The target is a PqqD family protein from an Acidobacteriota bacterium: MLESATPIPFEHVISTAFDQGEGVLVDLNSKQYYQLNETAMLVWTCLEKQEPLPEIINKMTEAYEVSSDRAAASVEKILKEFEAQRLVHSKA

The starting binder is an antibody Fv: VH: QVQLKESGPDLVQPSQTLSLTCTVSGFSLTDYSVHWVRQPPGKGLEWVGTLSSSGNTKYNSALKSRLSISRDTSKNQVFLKLSSLETEDTAMYYCTRGGGGKNSVYPMDYWGQGTSVTVSS VL: DIQMTQTTSSLSASLGDRVTFSCRASQDVEILLNWYQQKPDGTVKLLIFYASYLLSGVPSRFSGSGSGTDYSLTIANLEQEDFATYFCQQMGDGPYTFGSGTKLEIK

Predicted starting complex, target first:
């Protein structure tokens, strides 16, 4: 089984974390904001630390007491949303 | 619940060193940066310097030669030392919370009440 | 250093009015522009950052706009607590400079 490379946040996308775990991203090129709930912000923070996908899933299961399968599905959905908004790039 | 509180002397003499303490609660100094900002009487706000969550400092170039910012993370305290005081250093001094992690452009979202410092002979 | 200009030092307005504060940077600050409210007792609160993002808990009658070098803060339907001094601040490049402030006074 090949290890998937997690996507990498663009340097021009700045994150802001709030006290309740939610946050906002600002894209300095497009001048647009993206509001992130607690789960999306957790994933984004892991990407900034370049954590591998299994660690992101593990942190999701610890934070929300959900199964690994549900955490993986949620993380995949969130990553697809980040990719669709061009907030991250893929590196082989 | 996030709070910052400045403390220190209210009257100091020229040429002395100002020592101020910012005591924080509701967050960790290893998670968020802290700024010092001052306001001379009847004037606007002036950024003094920043202590990042990693412990690095950034100073206003006009003050850099006289300025030292440090912390004690176990006591939740940030310190400001400004040497060779001049009467122009008379101001209200605030400490503020900045961004966490790598977000160096995050605004100052929580401010202390300020402490008044008069530099007079 | 980036200079922040608020050319109006004071504005007079009545309750219920709409007012707009202007802020100009000496160079492009790429929406890294904040607005703060300072009450007469010296307390300071963040209102808006990234030029137009309203901090949670700030009333929706506050709004920010602008890009490049020109930025504005607008307060609709002024309330008693809104009479204060308003500062812009850039964080595009250090030192993180503030405007001189615009005081909003009751007419």
């Amino acid at each position: 089984m090949l290890e998937s490379a997690t996507p990498i946040p663009f340097e021009h996308v700045i994150s802001t974390a709030f006290d309740q775990g939610e946050g906002v991203l600002v894209d300095l090129n497009s001048k647009q904001y993206y509001q992130l709930n607690e789960t999306a912000m957790l994933v984004w923070t892991c990407l900034e630390k370049q954590e591998p996908l299994p660690e992101i899933i593990n942190k999701m299961t610890e934070a929300y007491e959900v199964s690994s399968d549900r955490a993986a599905a949620s993380v995949e959905k969130i990553l697809k949303e980040f990719e669709a908004q061009r907030l991250v790039h893929s590196k082989a | 619940q996030v709070q910052l509180k400045e403390s220190g002397p209210d009257l100091v003499q020229p040429s002395q060193t100002l020592s101020l303490t910012c005591t924080v609660s509701g967050f960790s100094l290893t998670d968020y940066s802290v700024h010092w900002v001052r306001q001379p009487p009847g004037k606007g706000l002036e950024w003094v310097g920043t202590l990042s969550s990693s412990g690095n400092t950034k100073y206003n170039s006009a003050l850099k030669s006289r300025l030292s910012i440090s912390r004690d993370t176990s006591k939740n305290q940030v310190f400001l030392k400004l040497s060779s005081l001049e009467t122009e250093d008379t101001a209200m001094y605030y400490c503020t919370r900045g961004g966490g992690g790598k977000n160096s452009v995050y605004p100052m979202d929580y401010w202390g009440q300020g402490t008044s410092v008069t530099v007079s002979s | 250093d980036i200079q922040m200009t608020q050319t109006t030092s004071s504005l007079s307005a009545s309750l219920g009015d709409r007012v707009t504060f202007s802020c100009r940077a000496s160079q492009d600050v790429e929406i890294l522009l904040n607005w703060y409210q300072q009450k007469p007792d010296g307390t300071v609160k963040l209102l808006i950052f990234y030029a137009s993002y309203l901090l949670s808990g700030v009333p929706s009658r506050f709004s920010g706009s602008g890009s490049g070098t020109d930025y504005s803060l607008t307060i609709a339907n002024l309330e008693q607590e809104d009479f204060a001094t308003y500062f812009c601040q850039q964080m595009g490049d250090g030192p993180y400079t503030f405007g001189s402030g615009t005081k909003l006074e009751i007419k």

The site lies mostly on the target's strands. It offers hydrophobic and aromatic side chains (I14, F18, V24, V26, L28, Y33), polar S15 and T16, and charged D19 and K31. Binder residues are marked heavy-chain or light-chain and numbered sequentially along each chain; unmarked residues are the target's. Every structure and outcome here is computed, not measured.

Problem: Heavy-chain N103 rests on I14 and hydrogen-bonds to T16 and the S15 backbone. How does heavy-chain N103T change binding?

Solution: It erodes predicted binding, and no reliable pose emerges. In this version of the CDR-H3 loop, the shorter threonine may be unable to replace the amide's hydrogen bonds.

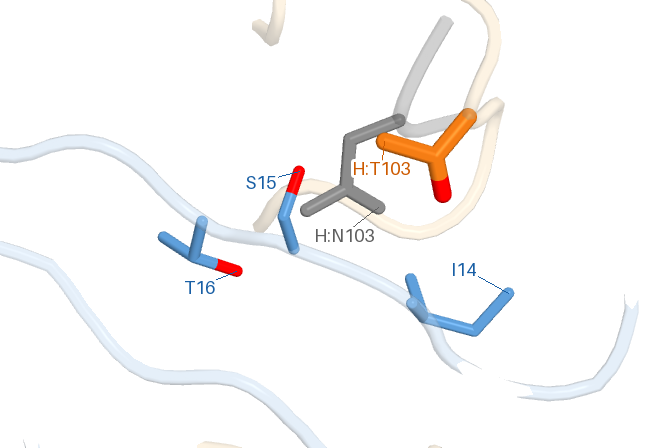
Heavy-chain N103T beside I14, S15 and T16, with the old side chain gray, the new one orange and target residues blue. Dashes in these pictures mark polar contacts in a single prediction; a bond that most other predictions lack is treated as absent in the text.

Problem: Light-chain I31 lies against K31. Would the binder bind better or worse after light-chain I31D?

Solution: Worse, the prediction says, with its placement uncertain. Aspartate could pair with lysine, but nonpolar contact with the lysine's hydrocarbon stem may be worth more.

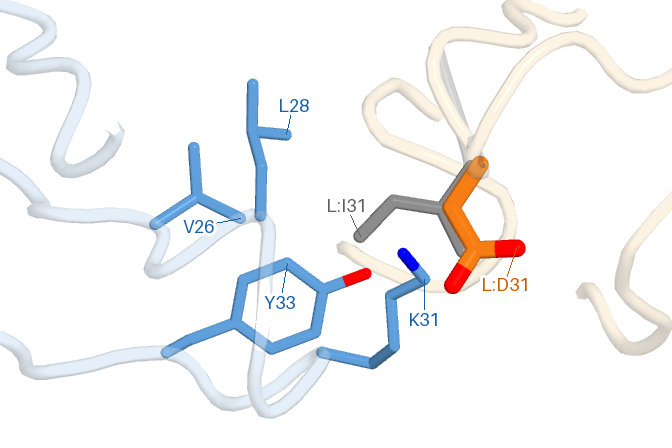
Light-chain I31D overlaid on the earlier pose, near V26, L28, K31 and Y33.

Problem: Heavy-chain R97 forms a salt bridge with D19, heavy-chain V105 touches I14, heavy-chain Y106 covers T16 and F18, and light-chain I31 meets K31. With heavy-chain R97Y/V105T/Y106F and light-chain I31K, would the binder hold on more firmly?

Solution: No, less firmly in the model, which settles on no pose. Removing the salt bridge and putting a lysine near K31 are plausible costs, but neither is tested alone.

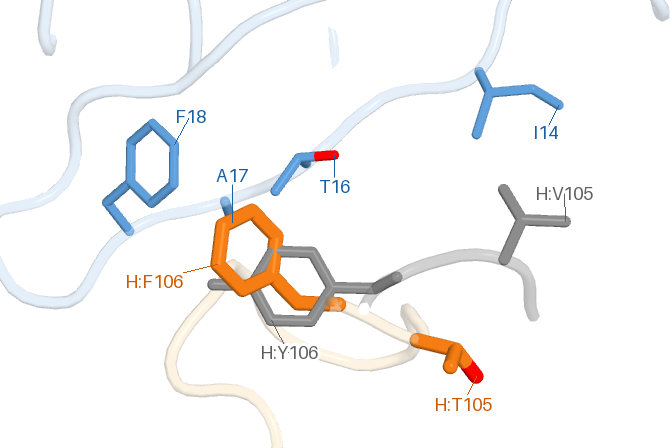
Heavy-chain V105T/Y106F overlaid on the earlier pose, near I14, T16 and F18.

Problem: Heavy-chain N103 bonds to S15 and T16, while light-chain E30 grazes L28 and K31. If the best design so far acquires heavy-chain N103F and light-chain E30F, which way does binding move?

Solution: Downward, by prediction. The new contacts are unresolved, but a phenyl ring cannot replace the amide's hydrogen bonds and may crowd the strand.

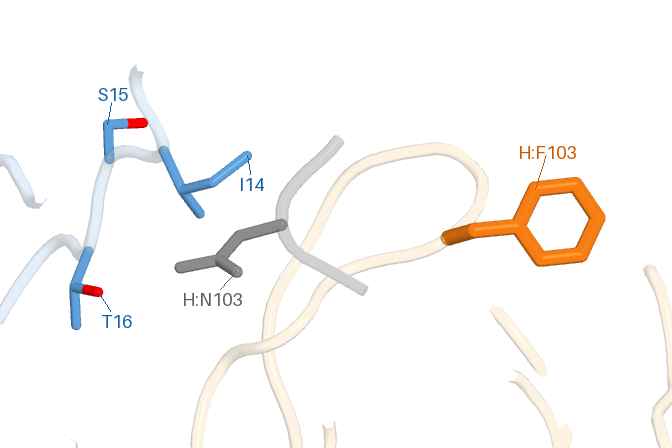
Heavy-chain N103F overlaid on the earlier pose, near I14, S15 and T16.

Problem: Light-chain I31 touches K31, and light-chain Y53 nestles among F18, V24, Y33 and Q35. Does light-chain I31Q/Y53L improve binding?

Solution: No, it is predicted to bind worse, without a dependable pose. Leucine may cover this patch less well than a broad ring, though the polar glutamine could also contribute.

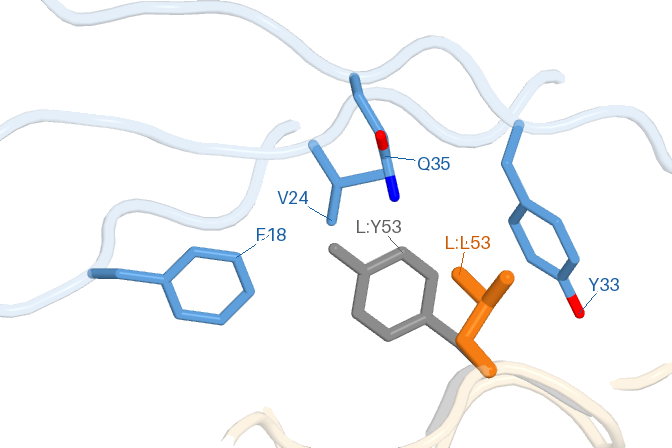
Light-chain Y53L overlaid on the earlier pose, near F18, V24, Y33 and Q35.

Problem: Heavy-chain V105 contacts I14, and heavy-chain Y106 contacts T16 and F18. Does heavy-chain V105Q/Y106R retain, exceed or fall short of the binding of the best design so far?

Solution: Its computed binding exceeds it, and both mutations carry forward. Heavy-chain Q105 still touches I14, and its backbone bonds to T16 and the S15 backbone. Heavy-chain R106 only brushes T16 and A17. Heavy-chain N103 trades its side-chain hydrogen bonds for a backbone-to-backbone bond with S15, and light-chain F49 reaches V24.

The loop seems to pair with the target's strand, much as neighboring strands do in a sheet. That may outweigh a new, unfavorable approach of heavy-chain D109 to D19.

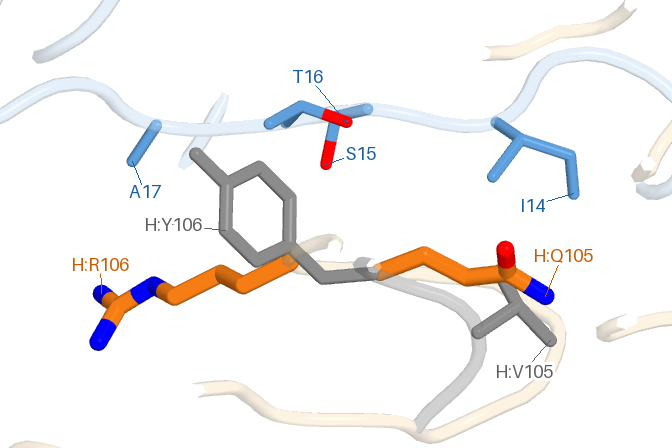
Heavy-chain V105Q/Y106R near I14, S15, T16 and A17, with the old binder overlaid on the new pose.

Problem: Heavy-chain S104 skims I14, S15 and E48, and light-chain E30 hardly reaches L28. What do heavy-chain S104L and light-chain E30W do to binding?

Solution: They sharply erode predicted binding and leave the pose in doubt. Such faint original contacts do not explain so large a loss.

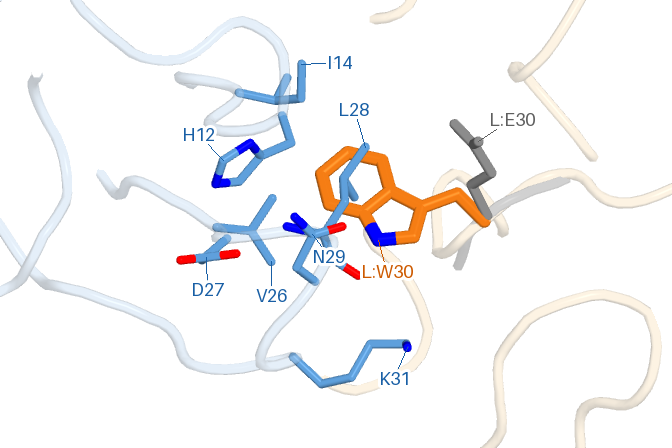
Light-chain E30W overlaid on the earlier pose, near I14, V26, L28 and K31.

Problem: Heavy-chain K102 grazes I14, as heavy-chain R106 does T16 and A17. Is binding better or worse after heavy-chain K102R/R106Y?

Solution: Far worse in the prediction, with no trustworthy structure. Restoring the tyrosine may disturb the loop's backbone pairing, but its effect cannot be separated from the other mutation's.

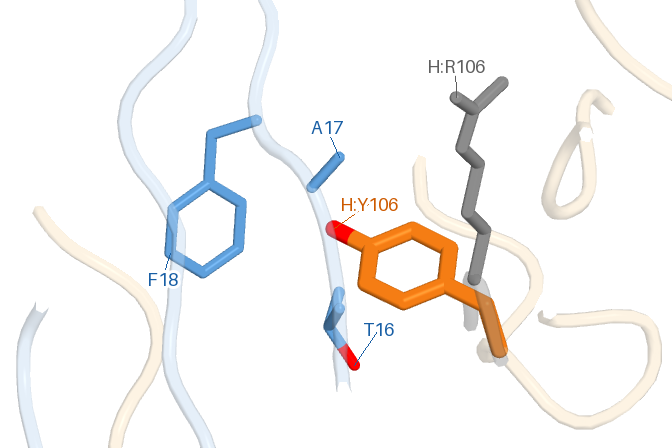
Heavy-chain R106Y overlaid on the earlier pose, near T16, A17 and F18.

Problem: Heavy-chain S104 skims the site, while heavy-chain Q105 engages I14, S15 and T16. Light-chain Y50 lies on I14, V26 and Y33 and bonds to S15, T16 and Y33; light-chain Y53 contacts V24, Y33 and Q35. Would heavy-chain S104G/Q105T with light-chain Y50F/Y53R grip more firmly?

Solution: No, the expected grip is far weaker, and the pose is unclear. Losing one tyrosine's hydroxyl and the other's ring probably hurts, and glycine may loosen the heavy-chain loop.

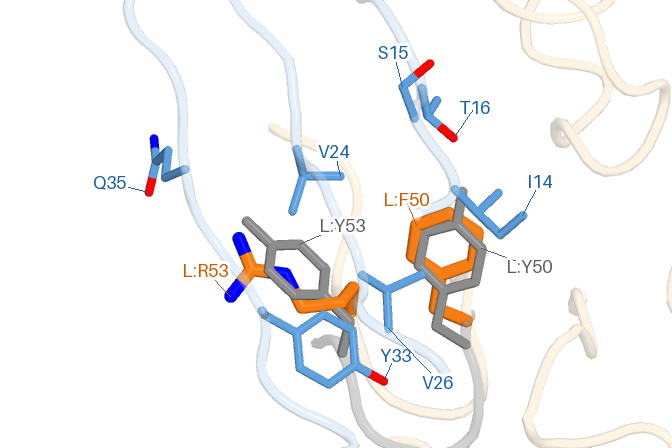
Light-chain Y50F/Y53R near S15, T16, V24, V26, Y33 and Q35.

Problem: Heavy-chain Y110 now just brushes D19, and light-chain S52 hydrogen-bonds to Y33. Suppose we add heavy-chain Y110K and light-chain S52L: where does binding go?

Solution: Steeply downward, according to the model, which cannot place the binder reliably. Leucine may be too bulky beside Y33, and any attraction between the lysine and D19 fails to rescue the pair.

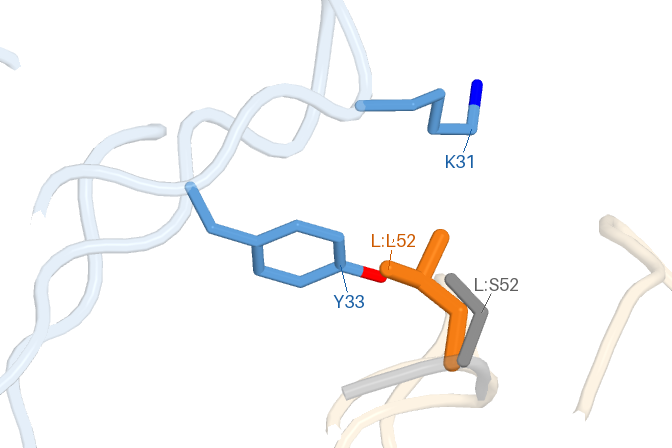
Light-chain S52L overlaid on the earlier pose, near K31 and Y33.

Problem: Heavy-chain K102 and light-chain E30 make only glancing contact with I14 and L28, respectively. Do heavy-chain K102R and light-chain E30L make binding better?

Solution: No, modelled binding is worse. Heavy-chain R102 gains a salt bridge with E11, light-chain L30 settles against V26, L28 and K31, and its neighbors shift their packing. However, heavy-chain R97 loses its salt bridge with D19, suggesting that gains on one side come at a greater cost on the other.

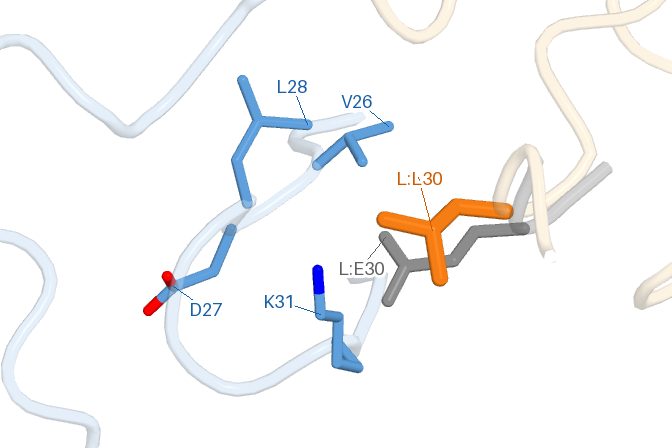
Light-chain E30L near V26, L28 and K31, with the old binder overlaid on the new pose.

Problem: Light-chain S52 bonds to Y33 through its side chain. Does light-chain S52G match, exceed or fall short of the best design so far?

Solution: It exceeds it in predicted binding and is kept. Light-chain G52 bonds to Y33 through its backbone instead. Dropping the side chain may let CDR-L2 fit more snugly, which agrees with the poor showing of the leucine variant.

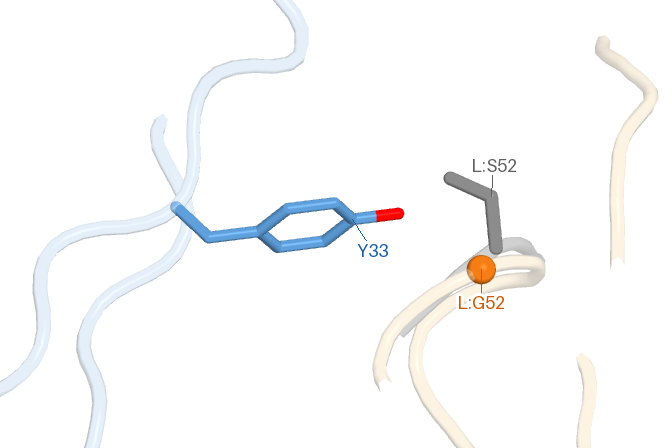
Light-chain S52G beside Y33.

Problem: Light-chain F49 covers T16, F18 and V24. Light-chain Y50 spans I14 to T16, V26 and Y33, light-chain Y53 meets V24, Y33 and Q35, and light-chain L55 makes no lasting contact. How does light-chain F49W/Y50K/Y53A/L55S affect binding?

Solution: It greatly weakens computed binding, and no convincing pose remains. Stripping both tyrosines from the hydrophobic patch is a likely cause.

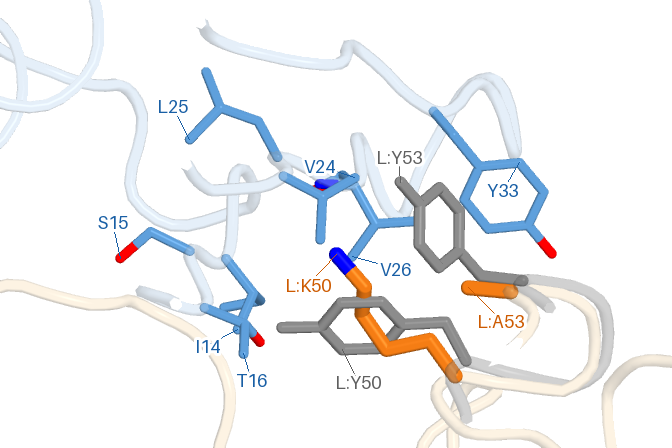
Light-chain Y50K/Y53A overlaid on the earlier pose, near I14, T16, V24, V26 and Y33.

Problem: Heavy-chain Y32 bonds to D19, heavy-chain S104 skims the site, light-chain L32 touches L28, and light-chain Y50 bridges T16, V26 and their neighbors. Is binding better or worse with heavy-chain Y32V/S104L and light-chain L32P/Y50V?

Solution: Much worse, by prediction, with the geometry unresolved. Valine lacks tyrosine's reach and hydroxyl, and proline may distort CDR-L1, so several explanations compete.

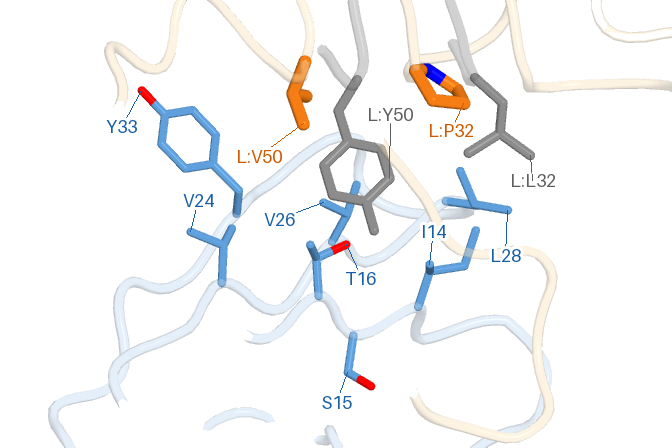
Light-chain L32P/Y50V near I14, T16, V26, L28 and Y33.

Problem: Heavy-chain Y110 grazes D19, light-chain L32 and Y50 make the contacts just described, and light-chain L55 has no steady partner. Would heavy-chain Y110A with light-chain L32R/Y50N/L55P hold the target more firmly?

Solution: No, far less firmly in the model. Light-chain N50 keeps only the backbone bond to Y33. Light-chain R32 reaches I14 while heavy-chain Q105 loses it, and the new alanine and proline make no stable contact. Heavy-chain R106 gains a bond to the A17 backbone, probably too little to offset the lost aromatic packing.

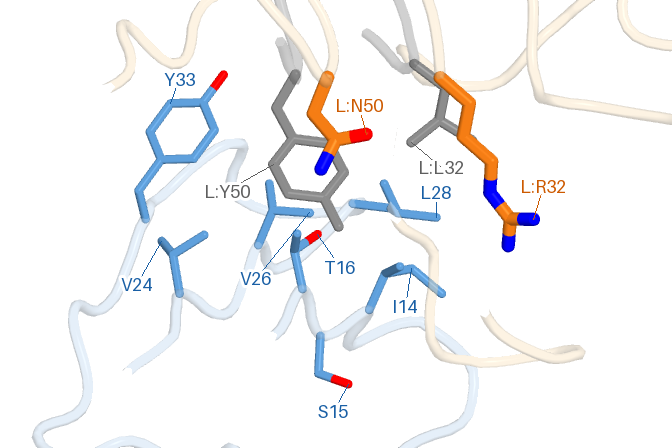
Light-chain L32R/Y50N near I14, T16, V26, L28 and Y33.

Problem: Heavy-chain N103 and Q105 pair with the S15 backbone, the latter also contacting I14 and T16. Heavy-chain S104 skims I14, S15 and E48, and light-chain F49 covers T16, F18 and V24. With heavy-chain N103T/S104H/Q105V and light-chain F49L, which way does binding move?

Solution: Upward, by prediction, and these mutations are kept. Heavy-chain T103 and V105 preserve the backbone pairing and lie against I14, the threonine also reaching E11. Heavy-chain H104 only brushes S15 and E48, and light-chain L49 retains T16 and F18. Heavy-chain P107 now meets T16, and heavy-chain Y110 replaces heavy-chain Y32 in bonding to D19. Light-chain Y53 regains F18, while light-chain Y50 gives up its S15 bond and its packing against Y33.

Heavy-chain N103T alone lowers predicted binding in the starting design. Once the backbone does the bonding, the amide may be dispensable, and beta-branched residues may suit the strand-like shape. Still, no single mutation can take the credit.

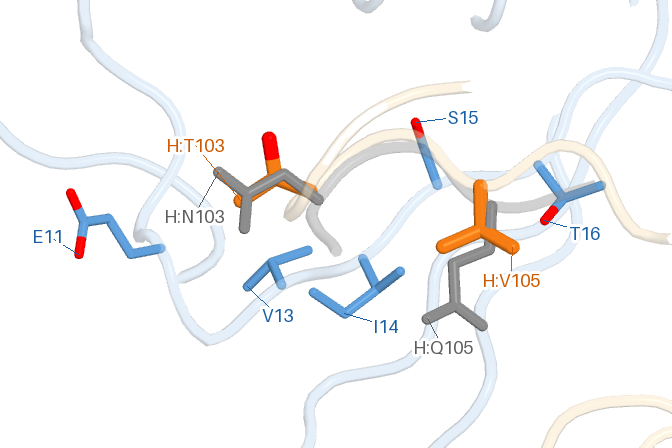
Heavy-chain N103T/Q105V near E11, I14, S15 and T16.

The best design overall carries heavy-chain N103T/S104H/Y106R and light-chain F49L/S52G, with heavy-chain V105 restored. It has a confidently modelled interface and is predicted to bind far better than the start: VH: QVQLKESGPDLVQPSQTLSLTCTVSGFSLTDYSVHWVRQPPGKGLEWVGTLSSSGNTKYNSALKSRLSISRDTSKNQVFLKLSSLETEDTAMYYCTRGGGGKTHVRPMDYWGQGTSVTVSS VL: DIQMTQTTSSLSASLGDRVTFSCRASQDVEILLNWYQQKPDGTVKLLILYAGYLLSGVPSRFSGSGSGTDYSLTIANLEQEDFATYFCQQMGDGPYTFGSGTKLEIK

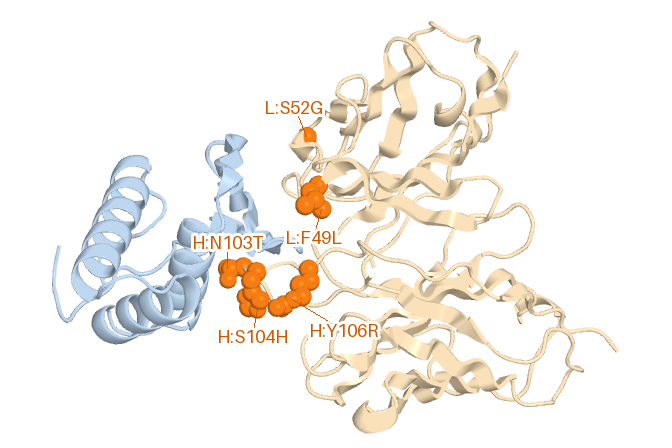
The final complex, with the target pale blue, the binder pale orange and side chains that differ from the start as orange spheres.

What, then, does this target want? The predictions favor a CDR-H3 backbone paired with S15, with compact, branched residues at heavy-chain 103 and 105 against I14, accompanied by arginine at heavy-chain 106. They favor keeping heavy-chain R97 opposite D19, light-chain Y50 and Y53 across the hydrophobic patch, and glycine at light-chain 52 beside Y33. Nonpolar side chains at light-chain 31, 32 and 49 complete the contact around L28 and F18.

They disfavor variants that replace those tyrosines, make light-chain 31 polar, put large hydrophobic groups at light-chain 30 or 52, or give up the D19 salt bridge, although most of that evidence comes from combined mutations.